# Nanobody variants against a putative zinc protease domain

The surface this nanobody covers is a patch of loops and adjoining strands, where charged side chains lie beside exposed backbone and a small nonpolar area. It belongs to a putative ATP-dependent zinc protease domain-containing protein from Pseudomonadota.

Target sequence: MADNFFKTTLALAALLSCAACQSGQAVRPAIVPGVEVRMPENKTAKPEPRPVKQPLKVIGEVEPVYFLPMKSPFLSRIDTGAETSSVDADHVVSFERDGEKWVAFNLVNRETGEKHRFEKKIKRQPTVKRINGSEERVVVMMDVRMGEEIVKAEFSLAARDRFNYQGLIGRNILTGRFVVDTSLANALR

Starting nanobody: QVQLVESGGALVQPGGSLRLSCAASGFTVRLSPMRWYRQAPGKEREWVAGIMAINGVTSYEDSVEGRFTISRDDARNTVYLQMNSLKPEDTAVYYCAARVLLPSGEYREYWGQGTQVTVSS

Backbone model:
Amino acid sequence: MADNFFKTTLALAALLSCAACQSGQAVRPAIVPGVEVRMPENKTAKPEPRPVKQPLKVIGEVEPVYFLPMKSPFLSRIDTGAETSSVDADHVVSFERDGEKWVAFNLVNRETGEKHRFEKKIKRQPTVKRINGSEERVVVMMDVRMGEEIVKAEFSLAARDRFNYQGLIGRNILTGRFVVDTSLANALR
Amino acid sequence: QVQLVESGGALVQPGGSLRLSCAASGFTVRLSPMRWYRQAPGKEREWVAGIMAINGVTSYEDSVEGRFTISRDDARNTVYLQMNSLKPEDTAVYYCAARVLLPSGEYREYWGQGTQVTVSS
Repeated sequence: MADNFFKTTLALAALLSCAACQSGQAVRPAIVPGVEVRMPENKTAKPEPRPVKQPLKVIGEVEPVYFLPMKSPFLSRIDTGAETSSVDADHVVSFERDGEKWVAFNLVNRETGEKHRFEKKIKRQPTVKRINGSEERVVVMMDVRMGEEIVKAEFSLAARDRFNYQGLIGRNILTGRFVVDTSLANALR
Repeated sequence: QVQLVESGGALVQPGGSLRLSCAASGFTVRLSPMRWYRQAPGKEREWVAGIMAINGVTSYEDSVEGRFTISRDDARNTVYLQMNSLKPEDTAVYYCAARVLLPSGEYREYWGQGTQVTVSS
């Protein structure tokens, strides 16, 4: 239990591109005479110190993304120009369950061959414009792991069979979580 | 000409071990995703294990995880499936598969002929 060290280093740690470890960067124990600085219990009238925002993880233009509970990652394009995220899905079949709209679909990892059949509530069906007109796409919530982060976010189900990467990660995931350095790839595990 | 040739299938007793080999020609194994599948009599072909190109990340079907290991030998251009603690339900024809980038820029899947593994007391 001895977390006397807080990570308060921000930009400088990113400057070295060193492995910024987990949080816990040290802050010397504050010895405040005459004040019970019990951070959790001392939330009384004192203004709360604002937490030091941890630096956002730097990732590259292509990163591994685990669509849980699948065990191998989908190589995915990281695209700050995209508002939403998408994943290559096939055998997409809509159905009703308890009066709500659902969709069943396969994700098949092009790299490893791993396959998983998902059933998810349909979150929405936006119209997607294409060169030859527009089409509706099904949007579902997916749990994904990117490095140490697990993110529940919207994904549209798309056919990406002609693209090099089966996933596309847009701003709905990136904003406030990651900084993209296009000179990198596979920075995440 | 892309070719995959499996070998090493045999009759073994339960609890035994076996190593399958998949010798590749016409492409570089390290640069291609490689997989093992199996098909038992009267059943659909099922995925067993895969290894990603270059970084070598592996993944396994639940029933074989911890018992089977996919690996590759770049110098011999060969992929292996080490199978330990074999069970009768592992009896199947085992197939090696590769996803190969052609000079046209198109990806194509290639399959070997299969090798029979029989686990029988």

All structures and binding effects described here are computed, and none has been tested experimentally. Residues are numbered sequentially along each chain, without an antibody numbering scheme.

The starting binder centres on the target stretch from Arg110 to Glu114. Binder Arg35 and Trp47 hydrogen-bond to its backbone, while binder Met52 reaches across to target Pro73 and Leu75. Framework residues Asp62 and Glu65 form salt bridges with target Lys71. Every replacement is made in the binder, and each design is built from and compared with the best so far, the incumbent.

1. With Pro33→Arg/Gly50→Phe/Arg99→Tyr, predicted binding is weaker. In the incumbent, Pro33 of CDR1 rests against target Glu111, Gly50 of CDR2 grazes target Thr112, and Arg99 of CDR3 lies against target Arg110. The variant has no reliable pose, so its contacts are unknown, but the added bulk at 33 and 50 may crowd the target loop.

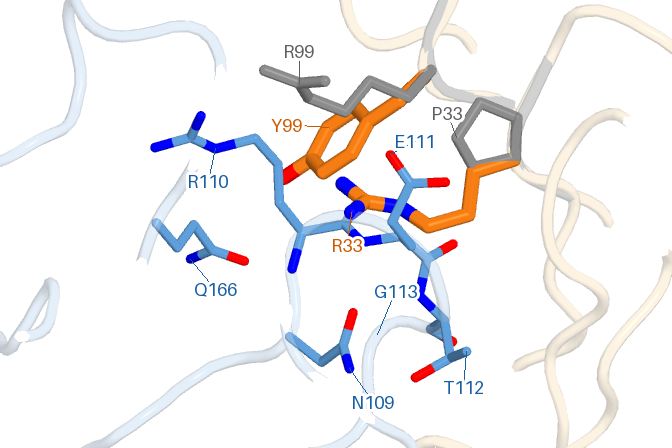
Pro33→Arg/Arg99→Tyr overlaid on the incumbent's pose near target Arg110 and Glu111, with old side chains gray, new ones orange and target residues blue. Throughout, dashed lines are the polar contacts of just the one model drawn; only those that persist from model to model count as bonds in the text.

2. Val57→Leu/Arg99→Asn decreases predicted affinity. Val57 of CDR2 only brushes target Pro73 and Thr112. A longer leucine could in principle fill that gap, and asparagine removes a positive charge beside target Arg110, yet no dependable binding arrangement emerges. The old contacts do not readily explain the loss.

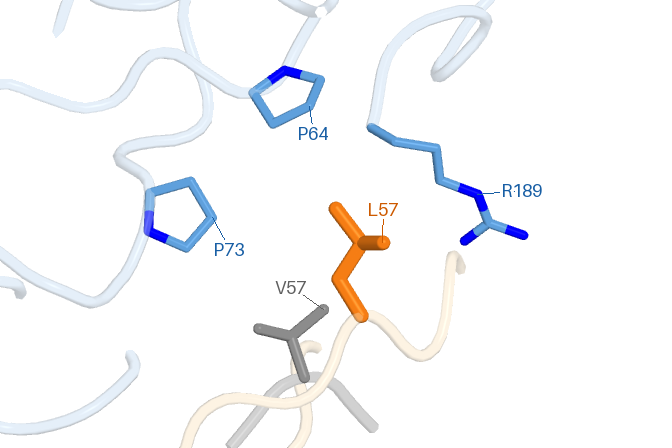
Val57→Leu near target Pro64 and Pro73.

3. The modelled interface deteriorates with Pro33→Ser/Ser59→Met/Arg99→Ser. Ser59 of CDR2 sits against target Ser72 and hydrogen-bonds to target Glu114. Methionine is larger and has no hydroxyl to offer that carboxylate. This could contribute, although the variant's placement is uncertain and the residues facing target Arg110 and Glu111 change too.

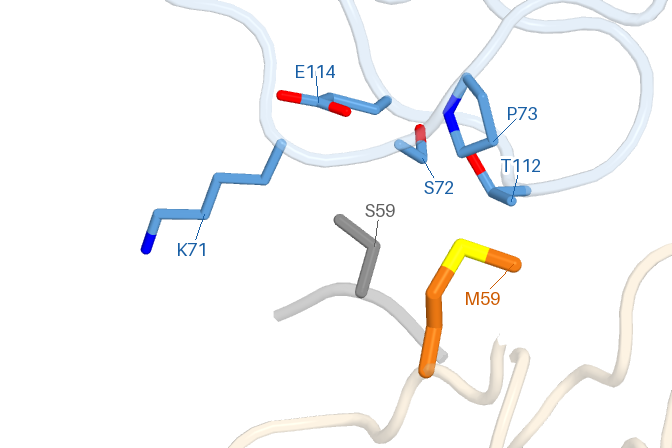
Ser59→Met beside target Ser72, Thr112 and Glu114.

4. Arg35→Asp/Ser59→Leu weakens predicted binding. Arg35 of CDR1 hydrogen-bonds to the backbone of target Arg110 and Glu111 and lies along Thr112 and Gly113. Arginine's reach and donor groups suit backbone carbonyls, whereas aspartate is short and negative. Leucine also removes the hydroxyl at 59, and either loss might explain why no clear pose is found.

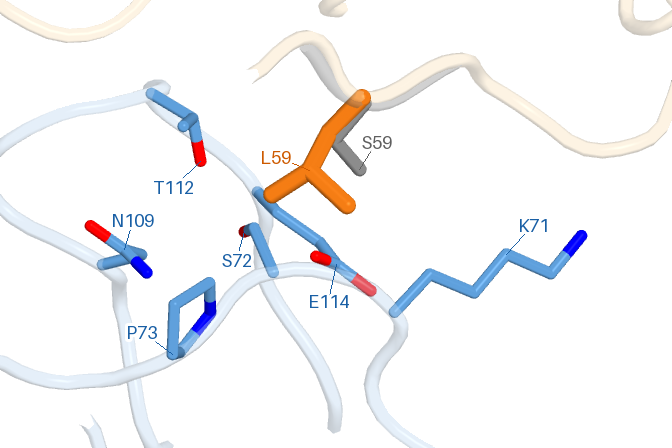
Ser59→Leu on the incumbent's pose, near target Ser72 and Glu114.

5. Predicted affinity decreases for Pro33→Asn/Arg99→Asp. Binder Arg99 is close to the like-charged target Arg110, so an acid looks attractive here. The variant cannot be placed reliably, however, and gives no evidence of a salt bridge. Packing by the original proline or arginine may be worth more than the charge reversal.

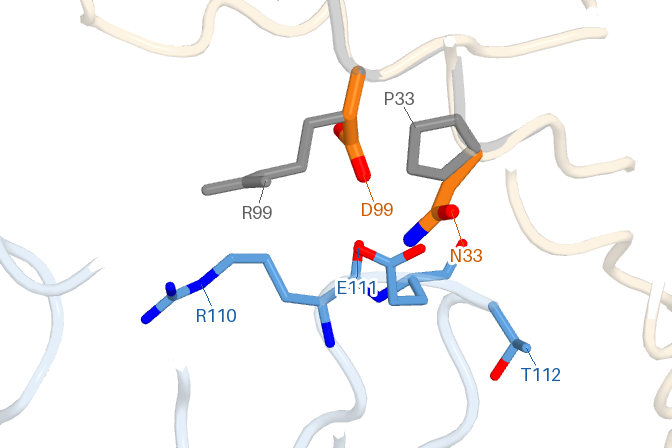
Pro33→Asn/Arg99→Asp overlaid beside target Arg110, Glu111 and Thr112.

6. Pro33→Arg/Gly50→Ser/Ala53→Asn gives weaker predicted binding, leaving the starting design as the incumbent. Its Pro33 and, more lightly, Ala53 of CDR2 meet target Glu111, while its Gly50 skims target Thr112. Arginine could complement the glutamate, but the pose is unresolved, perhaps because all three side chains grow where room is limited.

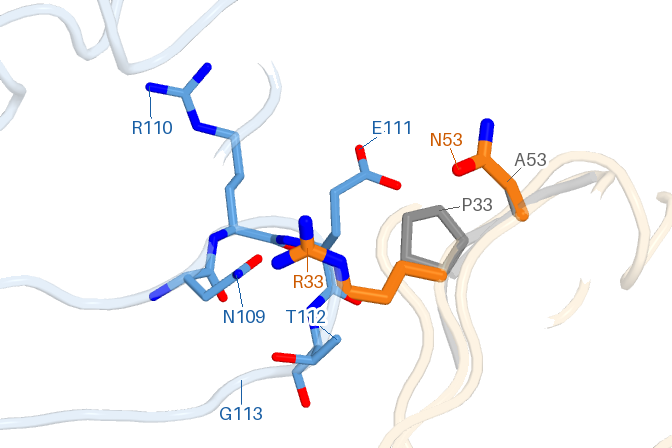
Pro33→Arg/Ala53→Asn overlaid near the target stretch from Asn109 to Gly113.

7. With Thr28→Ser/Tyr107→His, predicted binding is much stronger, and both replacements are carried forward. Neither position 28 in CDR1 nor 107 in CDR3 touches the target consistently, before or after. Elsewhere, binder Ala53 gains a backbone hydrogen bond to target Glu111. An indirect adjustment of the binder's loops is plausible, but the contacts do not show which replacement matters or why the gain is so large.

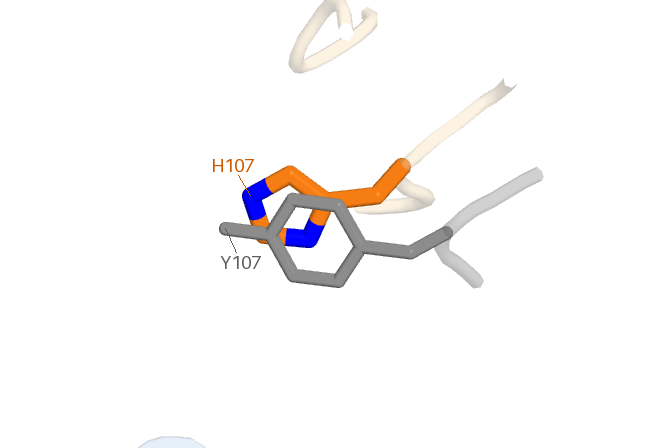
Tyr107→His, with no target residue near enough to draw.

8. Ala53→Leu/Ser59→Arg/Arg99→Tyr sharply decreases predicted affinity. In the new incumbent, Ala53 has its backbone bond, and Ser59 hydrogen-bonds to target Ser72, Thr112 and Glu114. The variant lacks a trustworthy pose. Arginine matches the charge of target Glu114 but is probably too long for serine's niche, and leucine may hinder the close approach at 53.

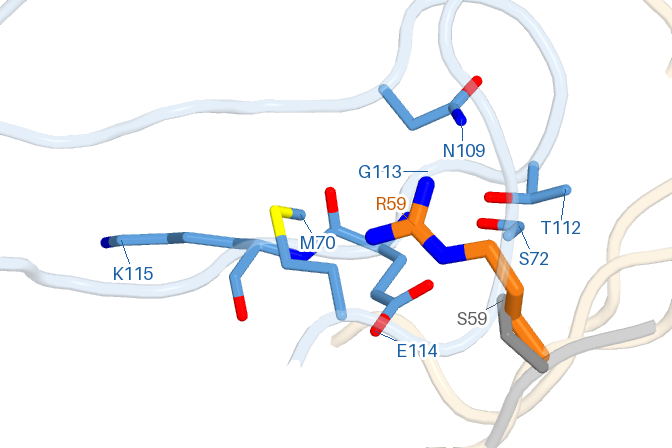
Ser59→Arg on the incumbent's pose, among target Ser72, Thr112 and Glu114.

9. The modelled interface deteriorates severely with Gly50→Arg/Ser59→Arg. Both original residues are small and lie next to target Thr112. Two long, positive side chains there could obstruct the loop and repel each other, though the model offers no settled arrangement in which to check this.

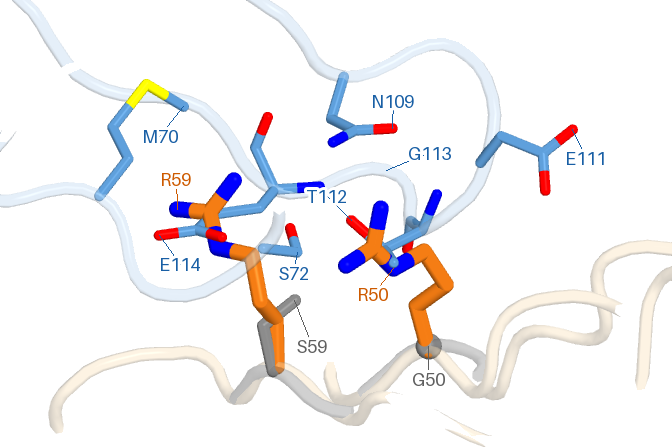
Gly50→Arg/Ser59→Arg overlaid near target Glu111, Thr112 and Glu114.

10. For Met52→Gln/Ala53→Tyr/Thr58→Tyr, predicted binding is far weaker. Met52 of CDR2 nestles against target Pro73, Leu75, Glu111 and Thr112, while binder Thr58 hardly reaches target Lys71. Glutamine has similar length to methionine, but its amide is less suited to proline and leucine. With the pose undetermined, the bulky tyrosines are equally possible causes.

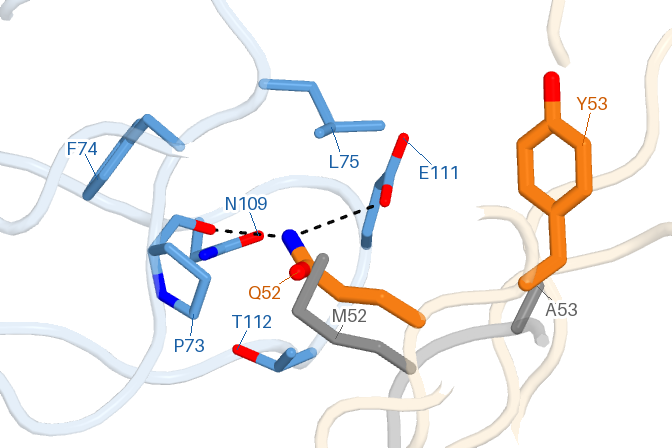
Met52→Gln/Ala53→Tyr near target Pro73, Leu75 and Glu111.

11. Pro33→Ala/Asn55→Ile/Pro103→Arg increases predicted affinity, and this design becomes the incumbent. Ala33 keeps proline's contact with target Glu111. In CDR2, Asn55 has no lasting partner, whereas Ile55 leans against target Asn186. Position 103 in CDR3 makes no stable contact in either form. The added nonpolar packing is the most visible explanation, but its share cannot be separated from the other replacements.

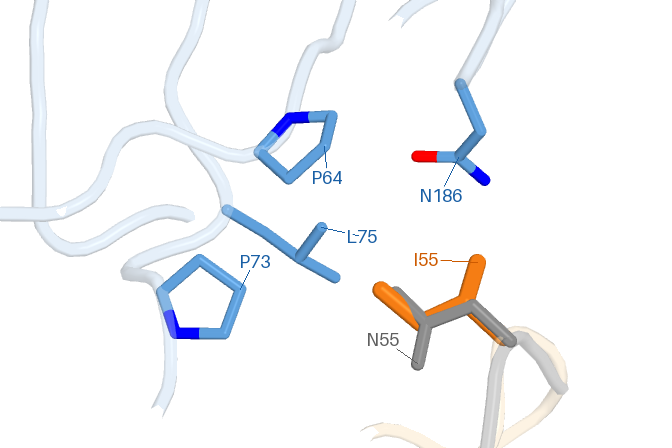
Asn55→Ile near target Pro73, Leu75 and Asn186, with the old binder laid onto the new pose.

12. Predicted binding is much weaker with Met52→Gln/Ser59→Tyr/Arg99→Gln. The incumbent's Ser59 fits against target Lys71 and Glu114 while keeping its hydrogen bonds. Tyrosine also has a hydroxyl, but carries it beyond a large ring, probably too far out for the same partners. Position 52 again turns polar, and no convincing pose results.

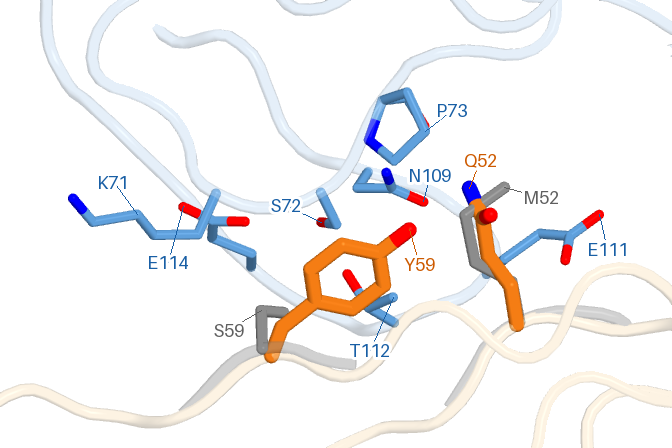
Met52→Gln/Ser59→Tyr overlaid near target Ser72, Pro73 and Glu114.

13. Under Ser59→Gly/Arg99→Lys, the modelled interface deteriorates greatly. Gly59 loses serine's hydrogen bonds and only grazes target Ser72 and Thr112. Lys99 remains positive but makes little contact with target Arg110. Flat guanidinium groups can stack despite their like charges, which might explain a preference for arginine, although the missing hydroxyl could also account for the result.

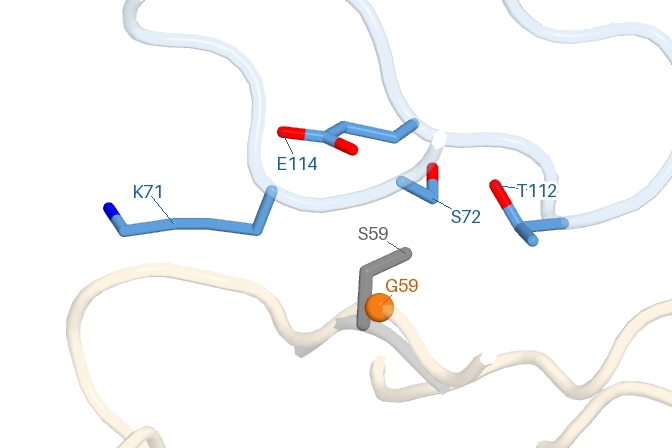
Ser59→Gly beside target Lys71, Ser72, Thr112 and Glu114.

14. Arg35→Asn/Ala53→Arg/Ser59→Tyr brings a large decrease in predicted affinity. Each original residue hydrogen-bonds to the central target stretch, and the variant has no well-defined position on it. Asparagine can donate hydrogen bonds but probably cannot reach as far as Arg35, while the other replacements put bulk where small residues approach closely.

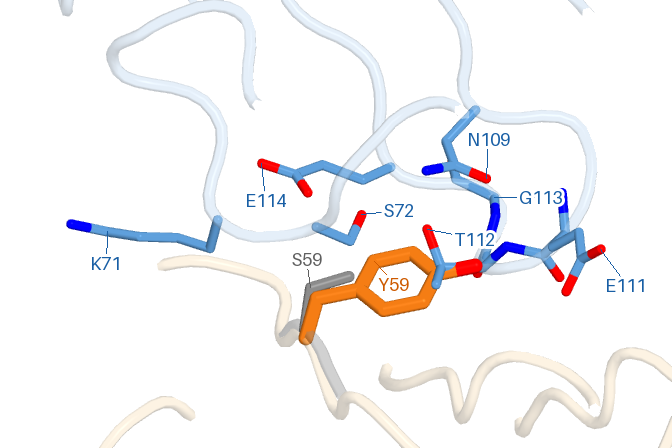
Ser59→Tyr on the incumbent's pose, near target Lys71, Ser72 and Glu114.

15. With Gly50→Ser/Met52→His, predicted binding is far weaker. A rigid, polar histidine ring may follow target Pro73 and Leu75 less well than flexible methionine does. Serine adds a side chain near target Thr112, where even a small one might intrude. The pose is too uncertain to distinguish these possibilities.

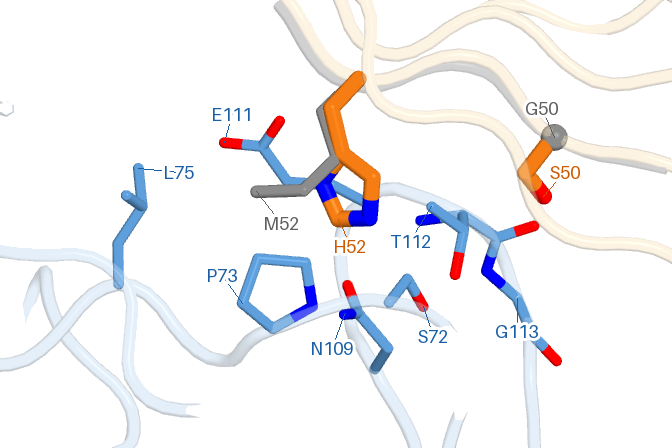
Gly50→Ser/Met52→His overlaid near target Pro73, Leu75 and Thr112.

16. Ile55→Asn/Val57→Thr makes the modelled interface deteriorate markedly. Asn55 gives up the contact with target Asn186. The incumbent's Val57 lies against target Ser72 and Pro73, but the similarly shaped, more polar threonine keeps only Pro73. Binder Met52 loses target Thr112, and binder Ser59 trades its hydrogen bonds to target Thr112 and Glu114 for a bond to the Lys71 backbone and packing against Ser72. Framework Tyr37 gains a hydrogen bond to the backbone of target Gly113. Together, these shifts suggest that nonpolar side chains at 55, 57 or both help seat the rest of CDR2.

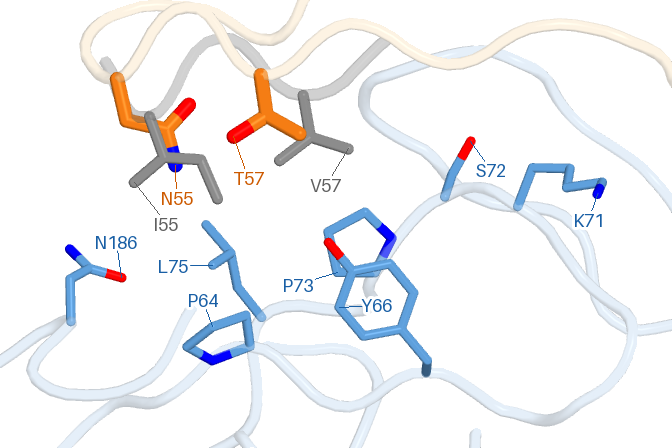
Ile55→Asn/Val57→Thr near target Ser72, Pro73 and Asn186.

The best design overall is design 11, whose predicted binding is much stronger than that of the start. It carries Thr28→Ser/Pro33→Ala/Asn55→Ile/Pro103→Arg/Tyr107→His.

Final nanobody: QVQLVESGGALVQPGGSLRLSCAASGFSVRLSAMRWYRQAPGKEREWVAGIMAIIGVTSYEDSVEGRFTISRDDARNTVYLQMNSLKPEDTAVYYCAARVLLRSGEHREYWGQGTQVTVSS

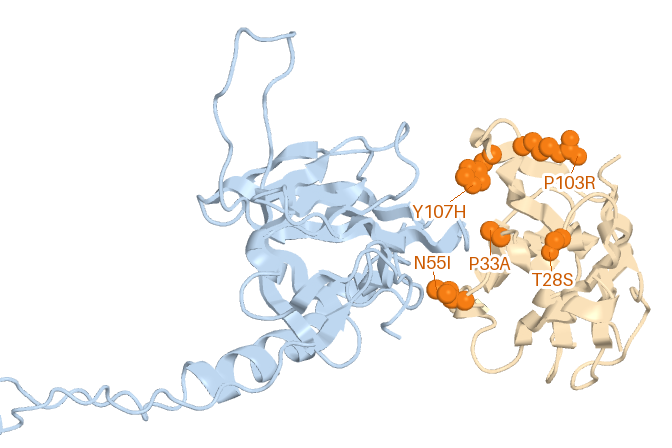
The final complex, with the target pale blue, the binder pale orange and side chains that differ from the start as orange spheres.

Against this target, the predictions favor a binder that hydrogen-bonds along the stretch from Arg110 to Glu114. On the binder, that means a long donor at 35 (arginine), a broad aromatic at 47 (tryptophan, never varied), a small residue at 53 (alanine) and a short hydroxyl side chain at 59 (serine). Nonpolar packing completes the interface: binder Met52 and Val57 around target Pro73, binder Ile55 against target Asn186, and compact binder Ala33 against target Glu111. The starting salt bridges to target Lys71 are absent from the final interface, while binder Ser28 and His107 are worth keeping as a pair despite lacking steady contacts.

The predictions disfavor designs that enlarge binder positions 50, 53 or 59, remove the hydroxyl at 59, shorten Arg35, or put polar residues at 33, 52, 55 or 57. They also give no support for replacing binder Arg99 merely because it faces another arginine. Since replacements always come in groups here, each preference at a single position remains an inference.